Substitutions in a minibinder against a DUF3781 domain-containing protein

Target, a DUF3781 domain-containing protein from Bacillota (possibly a single domain of it): MNQHPLITNIESLHTTSLGVQRIKRNLPICCDDVVAYCKDSILQKHAVIYKQGKNWYCESDGAIWTINAHSYTIITAHLL

Starting minibinder, 73 residues: MTRKEFIEELKELEDLTDNPYIIAEIFMDMALGLEPEGKSLPLTKEEAFEYAEYLKSEESREAIKEMAREYYQ

Predicted structure:
């Protein structure tokens, strides 16, 4: 079983107040806890995770998350 | 956004991502003041909109950062 660093560090995942606003603007979601939504999506079995440059990219549920690979800050999300 | 939060976002931006489209998205959000009252940006909306047009290239990214630094003098 391959242990992905993003998965093993999922509890370090966080975002900023501006990050919350970007995610809510860019994705068609109506949840109160944006970080919990993002964690659940990243933990899905079908999630595809890849590192490019300074960031982890996670594709899941028709969206892509951009996460800083050093701090585990969720920067933004977009629809695919 | 408070002035302190704005400075911290700018410092972190250099370490957060090397994707120019995400950099432009971040600067546009900061400039438009999408946060509640008490989190004001150092730019007018018109200035921010004009600079967001240039953030798709790396050249304009440095100009925006320099202008934001001047706002915090």
């Amino acid at each position: 079983m391959n242990q992905h660093p993003l998965i093993t560090n999922i509890e370090s995942l966080h975002t900023t107040s501006l990050g919350v606003q970007r995610i809510k603007r860019n994705l068609p979601i109506c949840c109160d806890d944006v970080v919990a939504y993002c964690k659940d999506s990243i933990l899905q079995k079908h999630a595809v995770i890849y590192k490019q440059g300074k960031n982890w990219y996670c594709e899941s549920d028709g969206a892509i998350w951009t996460i800083n690979a050093h701090s585990y800050t969720i920067i933004t999300a977009h629809l695919l | 956004m408070t002035r302190k939060e704005f400075i911290e976002e700018l410092k972190e931006l250099e370490d957060l991502t090397d994707n120019p489209y995400i950099i432009a998205e971040i600067f546009m959000d900061m400039a438009l003041g999408l946060e509640p009252e008490g989190k004001s940006l150092p730019l007018t909306k018109e200035e921010a909109f004009e600079y967001a047009e240039y953030l798709k290239s790396e050249e304009s990214r440095e100009a925006i950062k320099e202008m934001a630094r001047e706002y915090y003098q």

All structures and binding outcomes here are computed predictions, not experimental measurements.

The site has a strand side and a helical side. On the strand side, the backbone of binder E14, D15 and L16 hydrogen-bonds to target K54, N68 and N55, while binder I22 rests against target T66 and T76. On the helical side, E25 and D29 of the binder's second helix offer negative charge to target R22 and R25, and binder loop residue E35 lies against target L18. Each trial is compared with the current lead, which at the outset is the starting design.

Trial 1 makes the substitutions D18L and I26Y. Binder D18, in a loop, rests on target G53 and K54, and I26, in the second helix, grazes target R22 and I75. The calculation disfavors the pair. It yields no reliable binding position, so contacts cannot explain the loss.

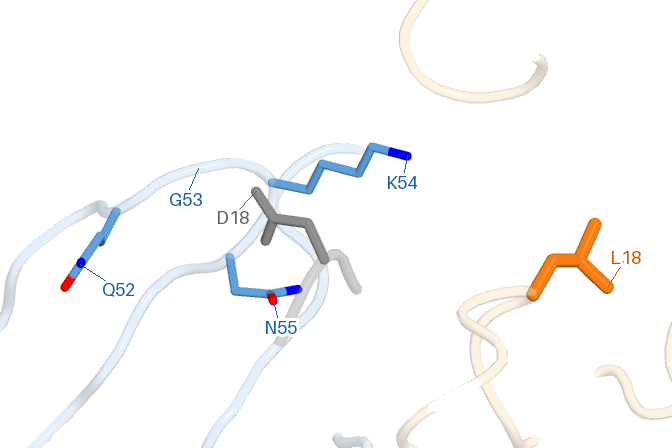
D18L beside target Q52, G53, K54 and N55, with the old side chain gray, the new one orange and target residues blue. Only one of the repeated predictions is pictured each time, with dashes for its possible hydrogen bonds; the text follows the consensus of the predictions, so the two can differ.

Trial 2 alters two loops with N19L and E35D. Binder N19 only brushes target Y57, while E35 leans on target L18. The change is predicted to be harmful, and the variant cannot be placed with confidence. A shorter acid may reach the target leucine less well.

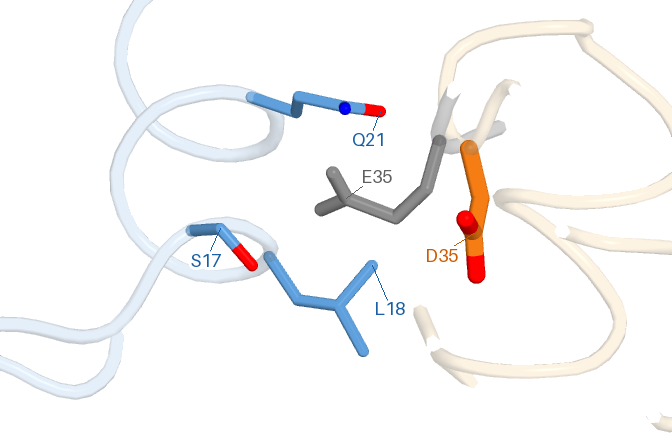
E35D with target S17, L18 and Q21.

Trial 3 combines L16A and I26D. Binder L16, in the first helix, sits against target I75, which I26 also touches lightly. These substitutions are expected to hurt. No dependable complex emerges, but both remove nonpolar surface that plausibly covers the target isoleucine.

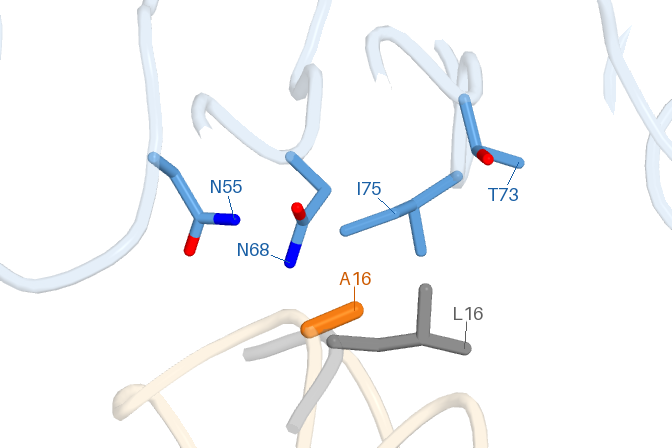
L16A among target N55, N68, T73 and I75.

Trial 4 introduces M1V and N19W. Binder M1 has no lasting target contact, and N19 is at the edge of target Y57. The variant is disfavored. Its placement is uncertain, so crowding by the tryptophan is only a guess.

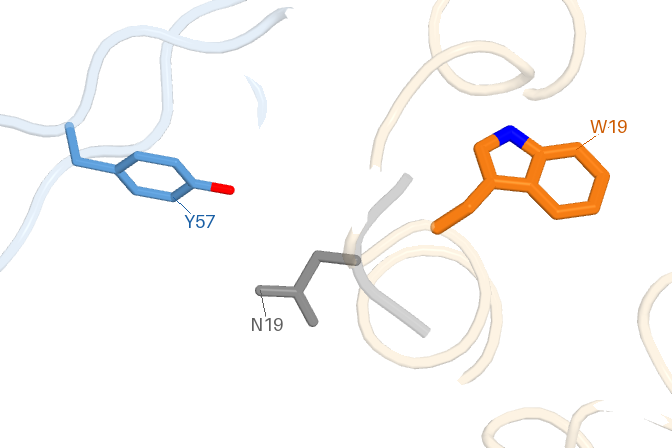
N19W next to target Y57.

Trial 5 pairs E9Y with T17D. Binder E9, in the first helix, has no steady partner, whereas loop residue T17 hydrogen-bonds to target N55. The modelled interface deteriorates, leaving no well-defined arrangement. A charged group may be a poor replacement for the threonine hydroxyl.

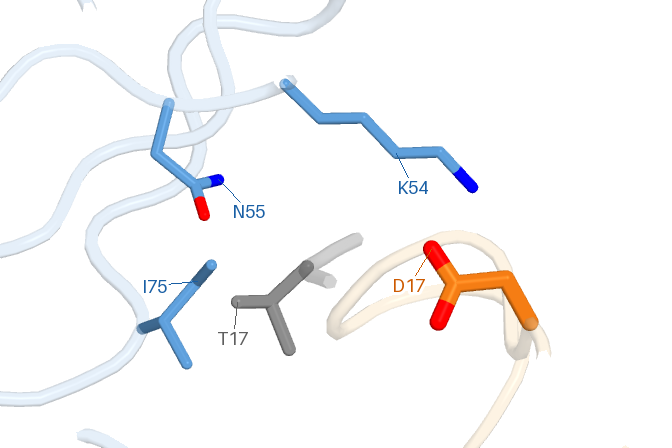
T17D near target K54, N55 and I75.

Trial 6 tests D18Q and E35L, replacing the binder acids that lie against target G53 and K54 and against target L18, respectively. The prediction is that this hurts. The bound geometry is unresolved, and neither substitution can be singled out.

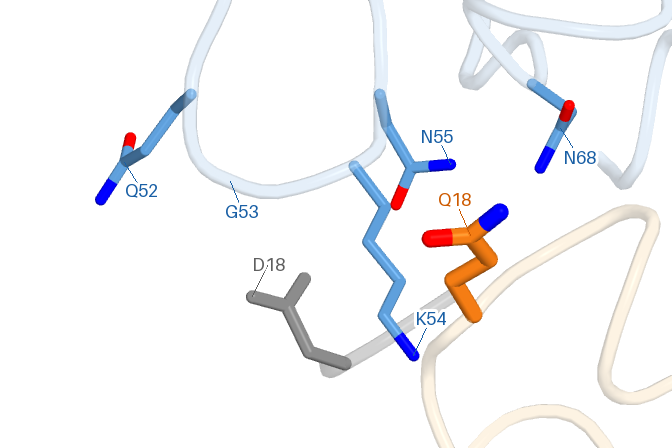
D18Q with target Q52, G53, K54, N55 and N68.

Trial 7 brings D18Y and D29Q. Binder D18 adjoins target G53 and K54, and D29 forms salt bridges with target R22 and R25. The calculation disfavors the variant and cannot settle its position. Losing the charge that faces the arginines is a likely cost.

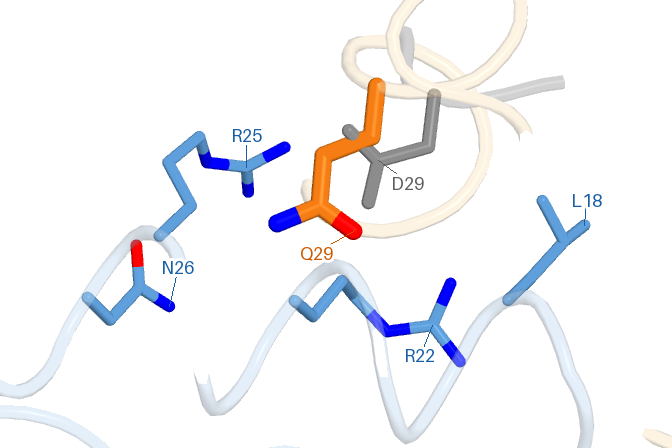
D29Q facing target L18, R22, R25 and N26.

Trial 8 makes I26L and D29A. Binder I26 lightly touches target R22 and I75, and D29 forms the salt bridges to target R22 and R25. Together the substitutions are predicted to be harmful. There are no trustworthy new contacts to inspect, though alanine cannot form a salt bridge.

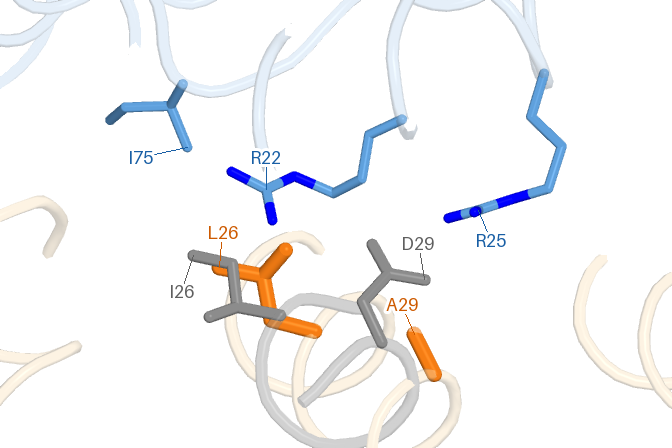
D29A and I26L with target R22, R25 and I75.

Trial 9 combines E35Y and K65Y. Binder E35 lies on target L18, and K65, in the fourth helix, has no regular target contact. The modelled interface improves greatly, and the variant, with both substitutions, becomes the current lead. Binder Y35 spreads across target L18, Q21 and R22 and hydrogen-bonds to that arginine. Binder E25, I26 and E37 settle against target H78, R22 and Q21, respectively, while some contacts disappear, including the bonds from binder D15 to target N68 and from binder E25 to target T76. An aromatic ring with a polar tip plausibly suits a patch made of leucine and long polar side chains. Since Y65 does not engage the target, Y35 is the likelier cause, although it is not tested alone.

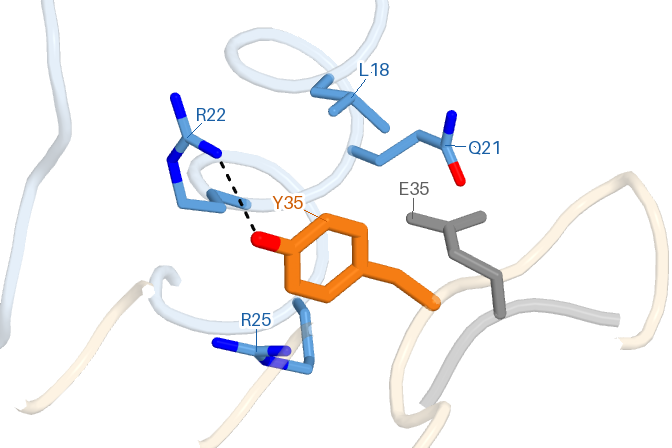
E35Y with target L18, Q21, R22 and R25.

Trial 10 introduces L16V and D29V. In the current lead, binder L16 nestles among target N68, T73 and I75, and D29 pairs with target R25. The calculation strongly disfavors the change. V16 keeps its backbone hydrogen bonds but packs against target I75 alone, and V29 touches target R25 without a salt bridge. Shorter reach and lost charge may both contribute.

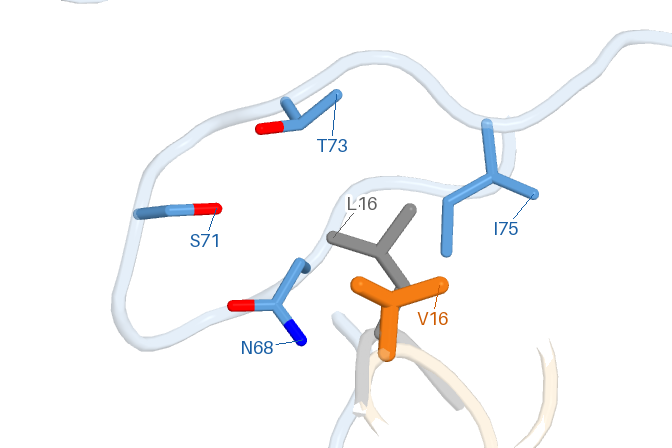
L16V among target N68, S71, T73 and I75.

Trial 11 tests D18S and G38I. Binder D18 rests on target G53 and K54 and bonds to the lysine's backbone, while loop residue G38 has no steady partner. The pair is predicted to be helpful, and both substitutions join the current lead. S18 only skims target K54 and N55, but I38 lies against target Q21. New backbone hydrogen bonds link binder D15 to target K54 and binder L34 to target R25. Isoleucine may add packing and steady its loop, or serine may let the nearby backbone adjust; the trial does not separate these effects.

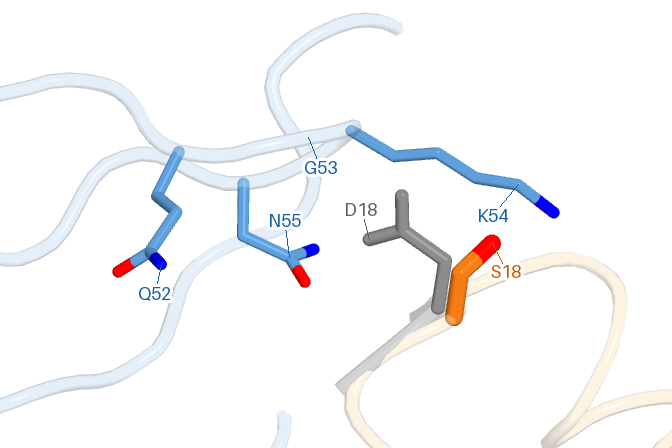
D18S beside target Q52, G53, K54 and N55.

Trial 12 makes I26Q and Y35W. Binder I26 leans on target R22, and Y35 bonds to that arginine while also covering target L18 and Q21. The modelled interface deteriorates sharply. W35 covers the same residues without the hydrogen bond, and Q26 bonds to target R22 instead. The bonds from binder L34 to target R25 and from the side chain of binder E37 to target Q21 are lost, suggesting that the larger ring disturbs the loop, though Q26 may share the blame.

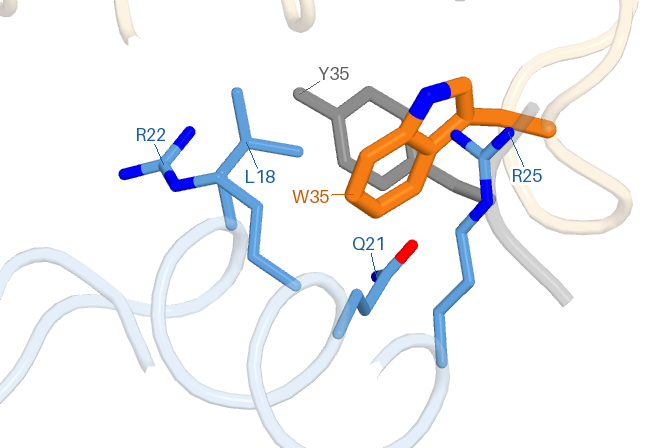
Y35W with target L18, Q21, R22 and R25.

Trial 13 pairs I26V with D29N, at the binder positions that contact target R22 and form the salt bridge to target R25. This is expected to hurt a great deal. V26 still reaches target R22, but N29 hardly meets target R25, and binder Y35 loses its contact with target L18 and its bond to target R22. Asparagine is close to aspartate in size, so the missing charge is a plausible cause.

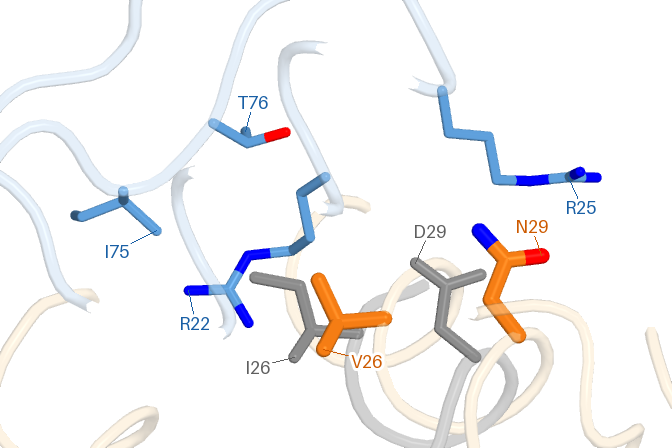
I26V and D29N near target R22, R25, I75 and T76.

Trial 14 introduces E37Q and I38H. Binder E37 hydrogen-bonds to target Q21 and forms a salt bridge with target K24, while I38 rests on the same glutamine. The substitutions are predicted to be very harmful. Q37 merely grazes target S17 and Q21, H38 brushes target L18, and binder L34 loses its backbone bond to target R25. Without its acid and its nonpolar side chain, this stretch of loop appears to loosen.

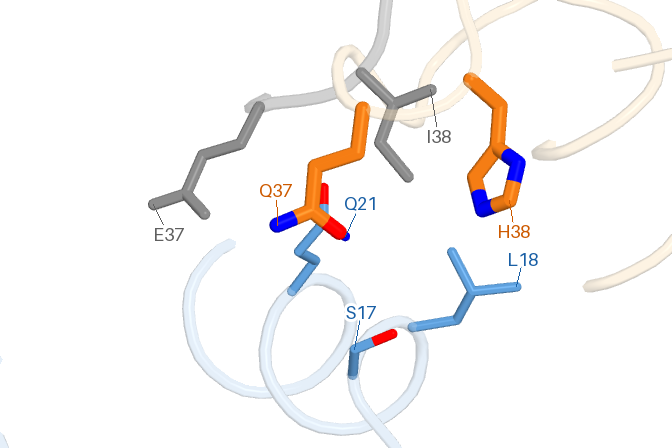
E37Q and I38H with target S17, L18 and Q21.

Trial 15 tests L13F and T17F. Binder L13, in the first helix, just reaches target I75, and T17 lies against that residue while bonding to target N55. The variant is heavily disfavored and has no reliable placement. Two rings may overfill this region, and phenylalanine lacks the threonine hydroxyl.

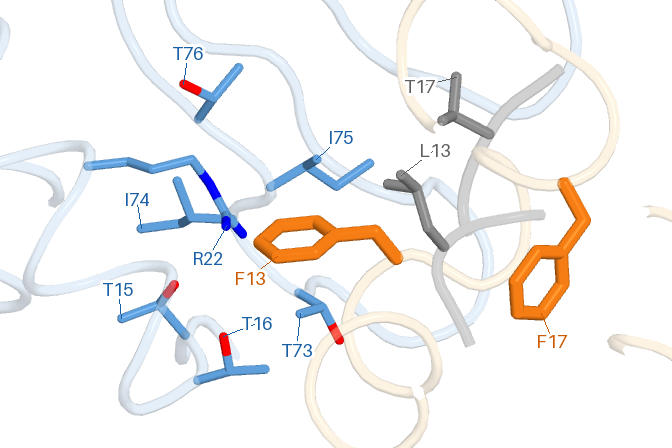
T17F and L13F near target residues including R22, T73, I75 and T76.

Trial 16 combines S18D and E25Q. Binder S18 lightly touches target K54 and N55, and E25 both contacts and hydrogen-bonds to target H78. The modelled interface deteriorates. D18 regains its earlier contacts with target G53 and K54, but the backbone bond from binder D15 to that lysine disappears, and Q25 has no steady partner. Either loss could account for the result.

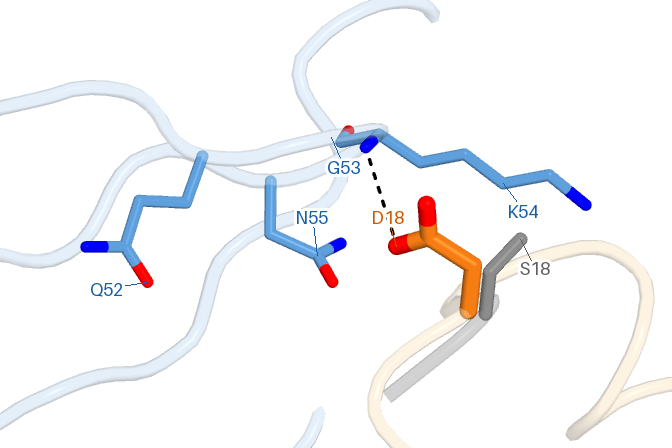
S18D beside target Q52, G53, K54 and N55.

The best design is the lead from trial 11, carrying D18S, E35Y, G38I and K65Y. The calculation favors it over the start by a wide margin and models its interface with confidence.

Final sequence: MTRKEFIEELKELEDLTSNPYIIAEIFMDMALGLYPEIKSLPLTKEEAFEYAEYLKSEESREAIYEMAREYYQ

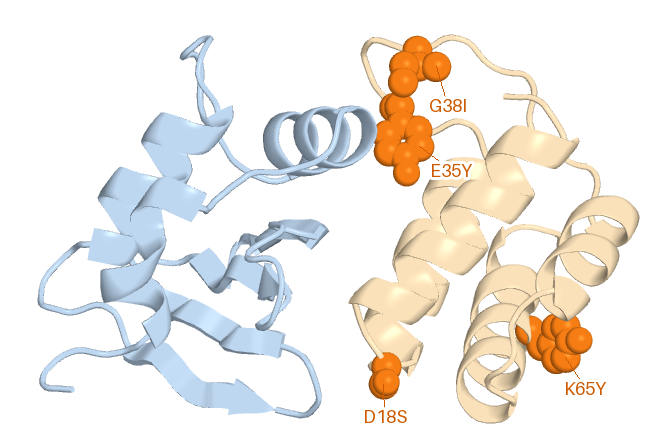
The whole final complex, with the target pale blue, the binder pale orange and side chains that differ from the start as orange spheres.

On the strand side of this target, the predictions favor a binder whose backbone at positions 14 to 16 hydrogen-bonds to target K54, N55 and N68. They favor leucine at binder position 16 to reach target T73 and I75, and a small hydroxyl-bearing residue at 17 for target N55. Serine is acceptable at binder position 18. Along the second helix, the preferred design has isoleucines at 22 and 26 against target T76 and R22, and acids at 25 and 29 facing target H78 and R25. In the following loop, it has tyrosine at 35 over target L18, Q21 and R22, glutamate at 37 for target Q21 and K24, and isoleucine at 38 against target Q21.

Because every trial changes two residues, these single-position preferences are inferences. With that limit, the predictions argue against neutralizing binder E25, D29 or E37, shortening L16, replacing I26, putting bulky rings at 13 and 17, or exchanging Y35 for a ring without its hydroxyl.